# Mutating a nanobody against a Planctomycetia acylphosphatase

The target was an acylphosphatase from Planctomycetia: MANSLQCRVVHFEGTVQGVGFRYTTRGIAEDFSVAGFVRNLRDGRVEVVVQGEPNEVERFLRAVEDRLGHYITAKSEDFVSPAADLTSFEIRC

The starting nanobody, numbered sequentially rather than by an antibody scheme, was: QVQLVESGGGLVQAGGSLRLSCAASGFTNSKPAMYWYRQAPGKEREWVAAISSTGSSTEYADSVKGRFTISRDNAKNTVYLQMNSLKPEDTAVYYCYVLFRGEYWGQGTQVTVSA

In silico complex, binder last:
């Protein structure tokens, strides 16, 4: 099986800001071989951009939703082209 | 409660086509990405295809690129897998999957491709 990179943009809705969502997400990312970032959006959503091997990305997002799912009321997702400059997982403004 | 129900499997000769459907229910204001997986006899379940919330972006396993097409109709909460140029190696149980505050799998639908 070829090890291609997947880059996914996920938007979470709910009581997702002001509850430690970003810091928890970054902490979770330390257990996975993923790169990207998490940030608050002005409209109240949280954006997660995550890049890695597709199974690893899925396992990371599963872990996020297992830990933080009680804050989440809805999500949406897009697949985007991988970015060469994503080398770690960070919190962004 | 999220529920996924697959349909459309069957027996087909190599080179033939099938269209699978996955009817989803239990989403409230959410549009998670949706997936097809498959499991061949004696093998691990493997990812086949994925589709974004709006259907504007898709991803495919290398083994099915150019032969399979995933699509969705959000008004019906249904995802489709159009499978063309089928090979015996595509024989498997095909599963619909979604991640939304937990993992949800359908019951699976058998696809059998004869030589």
């Amino acid at each position: 099986m070829a090890n291609s990179l997947q880059c996914r943009v996920v938007h979470f809705e709910g009581t997702v800001q002001g509850v430690g969502f970003r810091y928890t997400t970054r902490g979770i990312a330390e257990d996975f071989s993923v790169a990207g970032f998490v940030r608050n959006l002005r409209d109240g959503r949280v954006e997660v951009v995550v890049q890695g091997e597709p199974n690893e990305v899925e396992r990371f997002l599963r872990a996020v939703e297992d830990r933080l799912g009680h804050y989440i009321t809805a999500k949406s997702e897009d697949f985007v082209s991988p970015a060469a400059d994503l080398t770690s997982f960070e919190i962004r403004c | 409660q999220v529920q996924l129900v697959e349909s459309g499997g069957g027996l087909v000769q190599a080179g033939g086509s099938l269209r699978l459907s996955c009817a989803a229910s239990g989403f409230t204001n959410s549009k998670p990405a949706m997936y097809w997986y498959r499991q061949a006899p004696g093998k691990e379940r493997e990812w086949v295809a994925a589709i974004s919330s709006t259907g504007s972006s898709t991803e495919y396993a290398d083994s099915v690129k150019g032969r399979f097409t995933i699509s969705r109709d959000n008004a019906k909460n249904t995802v489709y897998l159009q499978m063309n140029s089928l090979k015996p190696e595509d024989t498997a149980v095909y599963y619909c999957y979604v991640l939304f505050r937990g993992e949800y799998w359908g019951q699976g639908t058998q696809v059998t491709v004869s030589a």

All structures and binding changes described here are computational predictions, not experimental observations.

1. The first mutant was S30->R/Y97->R. In the starting design, which served as the template, S30 lay against target A74 and hydrogen-bonded to the K75 backbone, while Y97 touched and hydrogen-bonded to target E58. The pair ranked lower, and the mutant could not be placed reliably. Arginine might have complemented the glutamate's charge, but its shape may have suited one or both sites poorly.

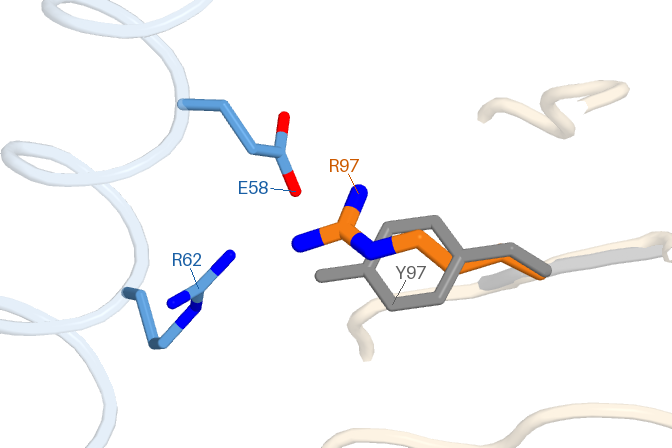
Y97->R overlaid on the template's pose, with the old side chain gray, the new one orange and target E58 and R62 blue. Each close-up shows one of several predicted models, with close polar atoms joined by dashes; a bond that most other predictions lack is treated as absent in the text.

2. S30->K/Y35->K changed the same serine and a tyrosine that hydrogen-bonded to target R8 and E58. It was predicted to be strongly deleterious, with no dependable binding mode. A tyrosine hydroxyl can bridge oppositely charged residues, whereas lysine may have repelled target R8.

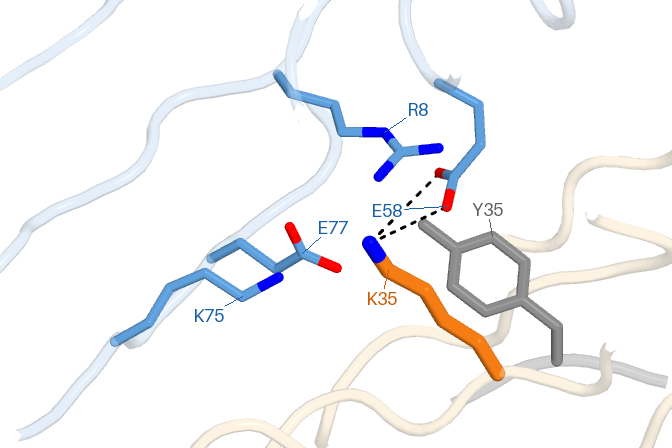
Y35->K near target R8, E58, K75 and E77.

3. F100->W/R101->K altered CDR3, where F100 rested on target T73, A74 and K75. R101 lay against target G69 and I72, hydrogen-bonding to the I72 backbone and, through its own backbone, to E65. The calculation strongly favored this mutant, which became the template. W100 extended its packing to target I72, K101 kept the arginine's contacts and added a bond to the target's G69 backbone, and binder L99 now reached target E58. The larger ring and shorter cation probably fitted this surface more closely, though their contributions were not separated.

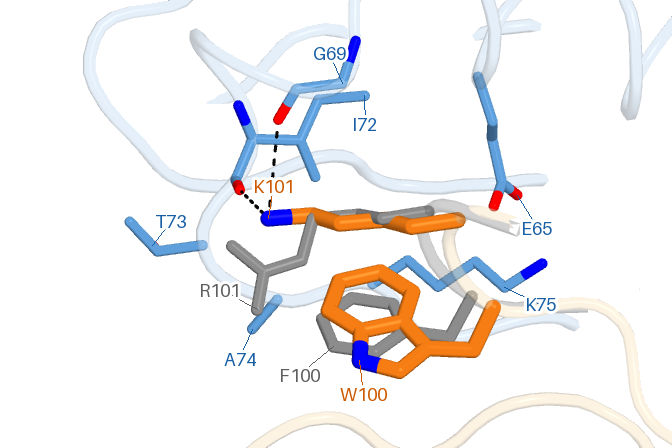
F100->W/R101->K with target E65, G69 and I72 through K75.

4. In CDR1, N29->F/K31->T replaced an asparagine that grazed target A74 and a lysine that paired backbone to backbone with target K75. The mutant ranked far below the new template, and its placement was uncertain. Threonine retains the backbone groups needed for pairing, so the cause may have been a change in loop shape.

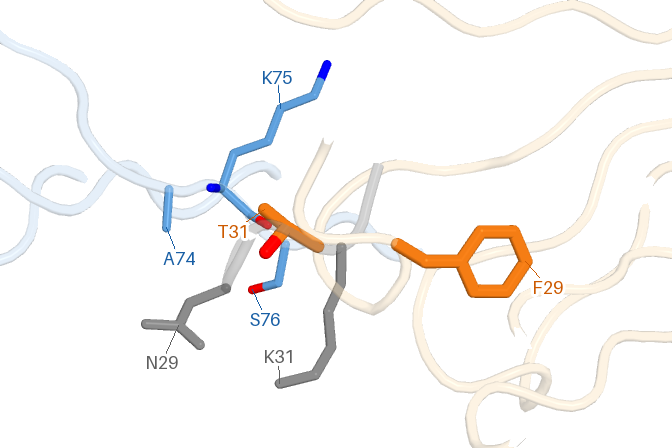
N29->F/K31->T overlaid on the template's pose near target A74, K75 and S76.

5. W100->F/E103->R restored phenylalanine where tryptophan covered target I72 through K75, and reversed the charge of a glutamate salt-bridged to target R62. This was predicted to weaken binding greatly. No reliable complex emerged, but repulsion between the arginines and a smaller aromatic surface were both plausible costs.

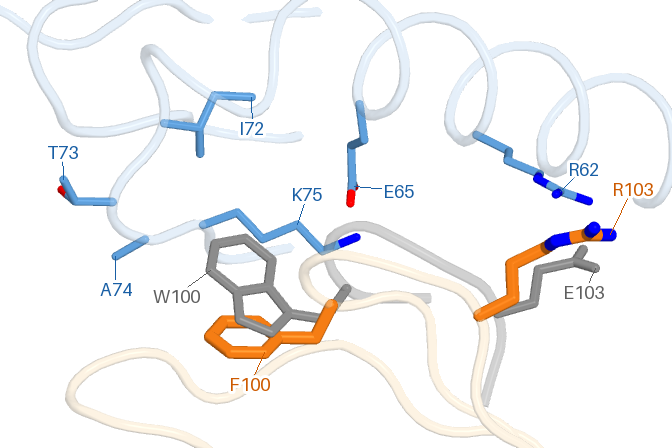
W100->F/E103->R superimposed on the template's pose, with target R62, E65 and I72 through K75.

6. Y35->K/E103->W exchanged the tyrosine bonded to target R8 and E58 and the glutamate paired with target R62. It underperformed badly in silico, leaving its orientation unresolved. Tryptophan can stack against arginine but cannot form a salt bridge, so both polar anchors were probably compromised.

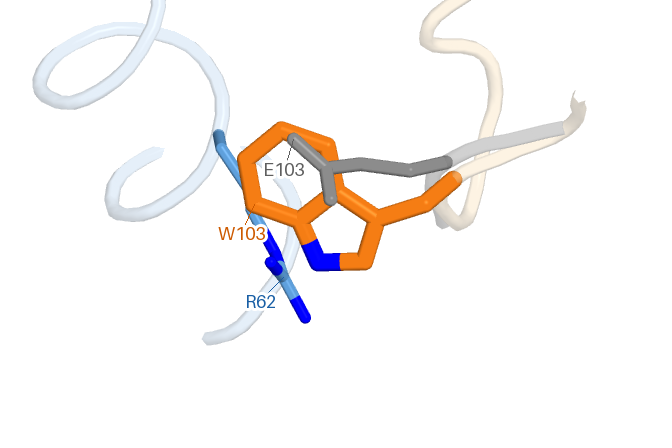
E103->W laid onto the template's pose beside target R62.

7. I51->L/E103->W combined the same replacement opposite target R62 with a conservative change at a residue that only brushed target F79. The calculation strongly disfavored it and gave no trustworthy pose. Loss of the salt bridge was again a likely cause, although leucine could also have disturbed CDR2.

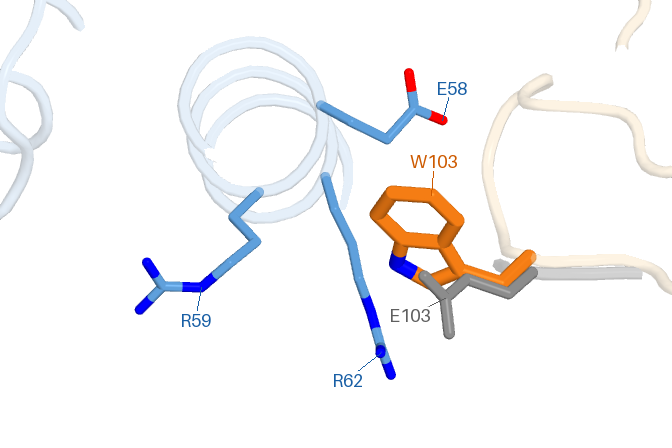
E103->W overlaid on the template's pose near target E58, R59 and R62.

8. S56->R/W100->H changed a serine in marginal contact with target D78 and the tryptophan lying across target I72 through K75. The pair ranked much lower, with no convincing placement. Histidine's smaller, more polar ring may have covered that patch poorly, and any attraction between R56 and target D78 apparently did not compensate.

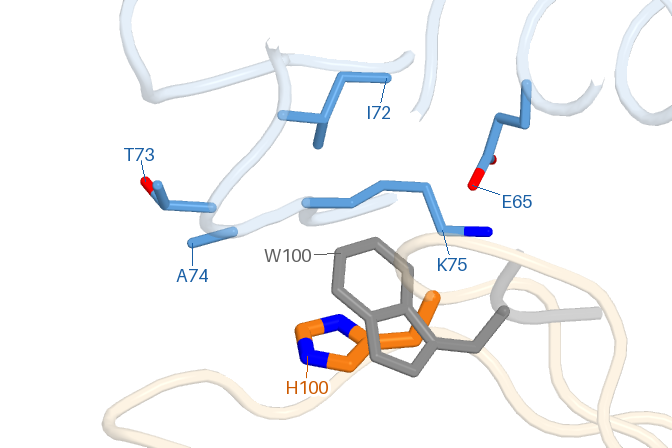
W100->H with target E65 and I72 through K75.

9. S30->L/S57->G replaced serines that hydrogen-bonded to the target backbone at K75 and F79, respectively. A large loss of binding was predicted. L30 only skimmed target E13, K75 and S76, and G57 scarcely met target F79. Binder K31 also lost its backbone bond to target K75, and binder P32 its packing there, suggesting that CDR1 had shifted away from the strand.

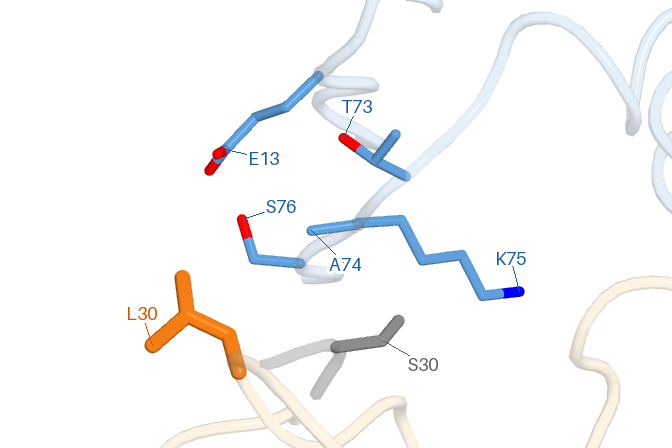
S30->L near target E13 and T73 through S76.

10. L99->A/K101->R shortened the leucine nestled against target E58, L61, R62 and E65, and reverted the lysine bonded to the target backbone at G69 and I72. It was predicted to be highly deleterious, and the complex was poorly defined. Alanine probably left a gap against the helix, while arginine may have undone part of the earlier gain.

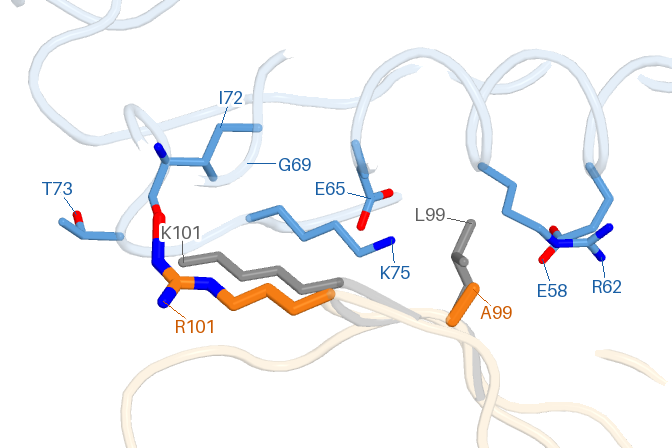
L99->A/K101->R with target residues including E58, R62, E65, G69 and I72.

11. S30->T/Y97->V put beta-branched residues in place of the serine beside target A74 and K75 and the tyrosine bonded to target E58. The mutant fell far down the ranking and lacked a credible pose. Valine could not supply the tyrosine's hydrogen bond, and threonine's extra methyl may have crowded the strand.

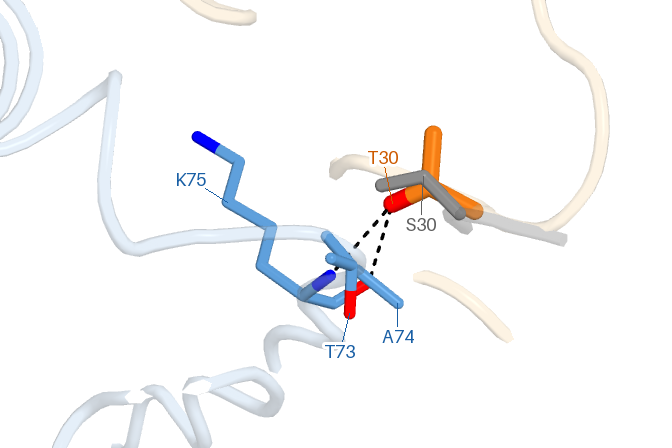
S30->T beside target T73, A74 and K75.

12. A33->Y/I51->F introduced aromatic rings near target F79. A33 sat against target E77 and F79, with its backbone bonded to E77, while I51 made only glancing contact with F79. The combination was heavily disfavored by the calculation, with no clear binding geometry. The space occupied by alanine was probably too tight for tyrosine.

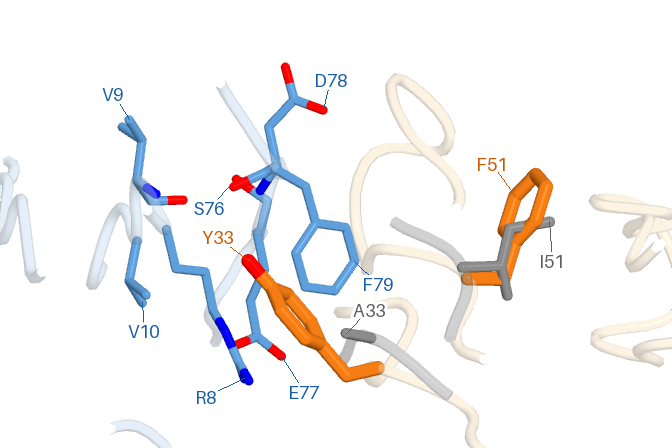
A33->Y/I51->F superimposed on the template's pose, with target R8 through V10 and S76 through F79.

13. S52->G/T54->S trimmed CDR2, where S52 leaned on target F79 and T54 had no stable contact. This mutant outperformed the template in silico and replaced it. G52 only brushed target E77 through F79, but target D78 gained a hydrogen bond from S54, a backbone bond from S53 and packing from S57. Binder P32 lost its packing on target K75. Less bulk, perhaps with glycine's flexibility, seemed to let the loop settle around D78.

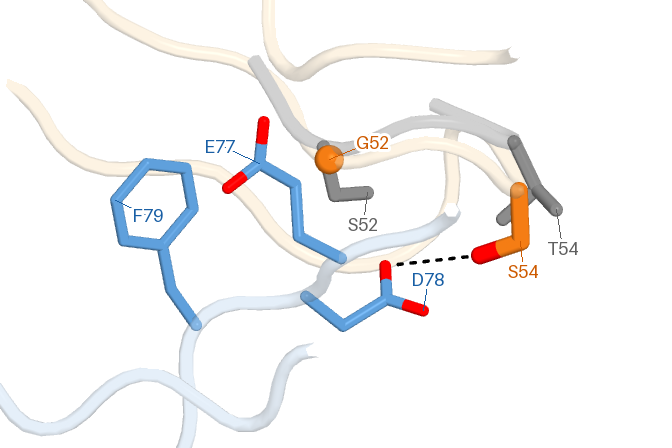
S52->G/T54->S beside target E77, D78 and F79.

14. G52->P/L99->A changed the new glycine, which skirted target E77 through F79, and the leucine resting on the target helix. It ranked far lower. P52 packed against target D78 and F79, but binder S53 and S57 lost their hold on D78. A99 kept its backbone bond to target K75 yet packed only against R62. A stiffer loop and reduced helix coverage could both have contributed.

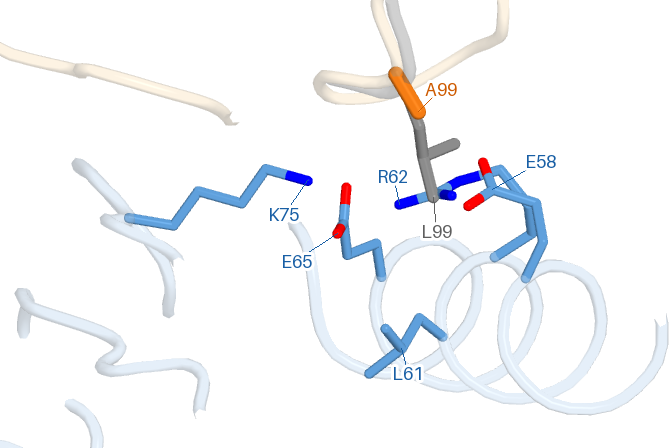
L99->A with target E58, L61, R62, E65 and K75.

15. A33->G/G52->E removed the methyl group touching target E77 and F79 and added a carboxylate where glycine had grazed that same stretch. Binding was predicted to weaken sharply, and the mutant's position remained uncertain. Glutamate may have been crowded or repelled by target E77 and D78, compounding any lost packing.

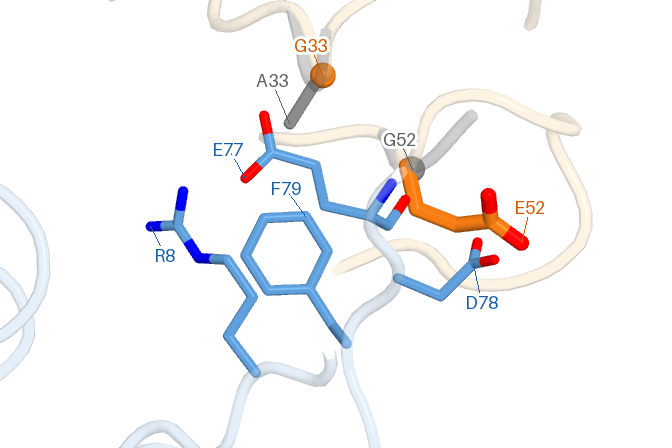
A33->G/G52->E laid onto the template's pose near target R8 and E77 through F79.

16. P32->L/E103->S replaced a proline in light contact with target K75 and E77, along with the salt-bridge partner of target R62. The calculation disfavored it by a wide margin and produced no reliable arrangement. Like arginine and tryptophan at position 103, serine lacked the negative charge, a plausible shared cause. Losing proline may also have loosened CDR1.

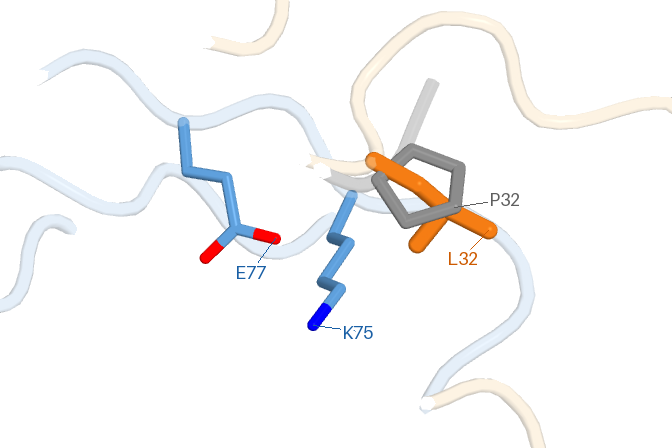
P32->L overlaid on the template's pose beside target K75 and E77.

17. S30->P/S57->T altered the serine bonded to the target's K75 backbone and the serine that touched and hydrogen-bonded to target D78 and F79. The pair greatly underperformed in silico and could not be positioned with confidence. Proline removed a hydroxyl and constrained the backbone, while threonine's branch may have hindered a close approach.

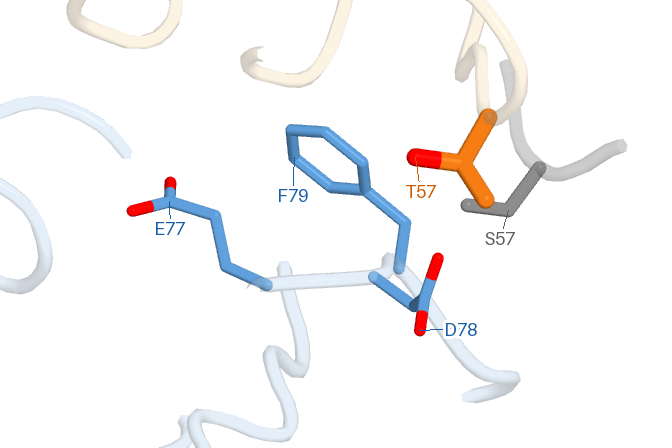
S57->T near target E77, D78 and F79.

18. S53->T/K101->R made conservative swaps at a serine that touched target S76 and bonded to E77 and D78, and at the lysine bonded to target E65, G69 and I72. It was predicted to be strongly deleterious. T53 retained the S76 and E77 contacts, but target D78 lost its bonds to binder positions 53 and 54 and its packing with S57. R101 no longer engaged target G69. Both sites appeared sensitive to added bulk.

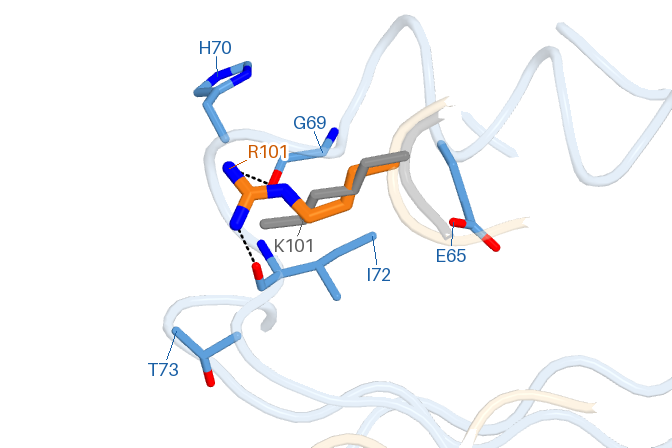
K101->R with target E65, G69, H70, I72 and T73.

19. G52->R/Y97->E placed charges at the glycine bordering target E77 through F79 and the tyrosine bonded to target E58. The mutant ranked much lower, without a well-defined complex. E97 probably repelled target E58, and arginine may have been too large for position 52 despite the nearby acidic residues.

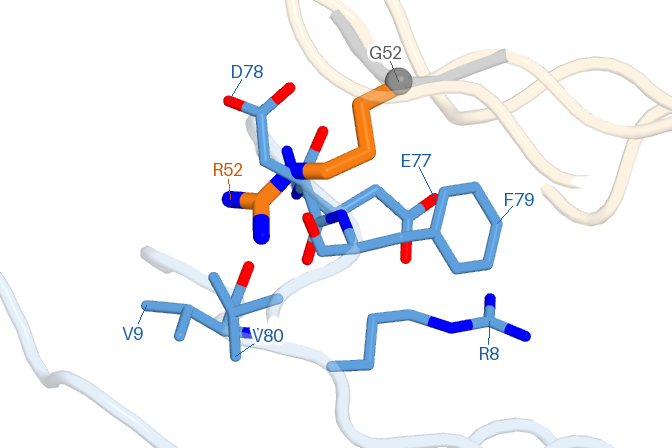
G52->R superimposed on the template's pose near target R8, V9 and E77 through V80.

The best design was mutant 13, carrying S52->G/T54->S/F100->W/R101->K. It ranked far higher than the starting nanobody, and its interface was predicted with confidence.

Its sequence was: QVQLVESGGGLVQAGGSLRLSCAASGFTNSKPAMYWYRQAPGKEREWVAAIGSSGSSTEYADSVKGRFTISRDNAKNTVYLQMNSLKPEDTAVYYCYVLWKGEYWGQGTQVTVSA

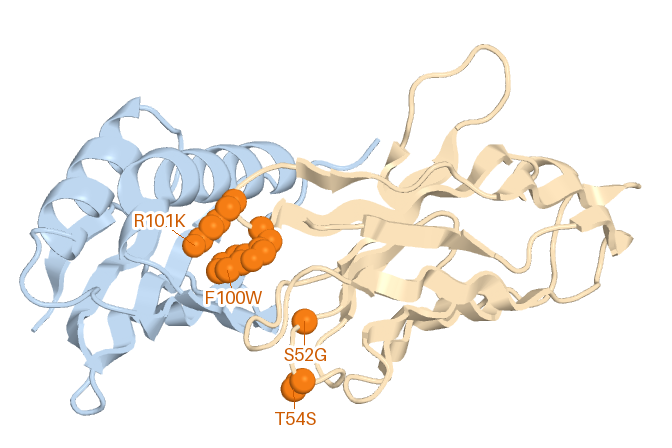
The final complex, with the target pale blue, the binder pale orange and side chains that differ from the start as orange spheres.

The predictions favor a binder that follows the target's T73 to F79 strand closely with small side chains. Binder S30, S53 and S57 hydrogen-bond to that strand's backbone, supported by backbone bonds from K31 and A33. Glycine at 52 together with serine at 54 suits the approach to target D78, while binder A33, A50, S57 and E59 surround target F79.

Toward the target helix, the favored side chains are larger. Tyrosines at 35 and 97 bond to target E58, leucine at 99 covers the helix face, and glutamate at 103 pairs with target R62. Tryptophan at 100 with lysine at 101 best fits the target stretch from G69 to K75.

The predictions argue against adding bulk along the strand, shrinking binder positions 99 or 100, returning to arginine at 101, or giving up those tyrosines or the charge at 103. Every mutation was tested as part of a pair, so these preferences for individual positions remain inferences.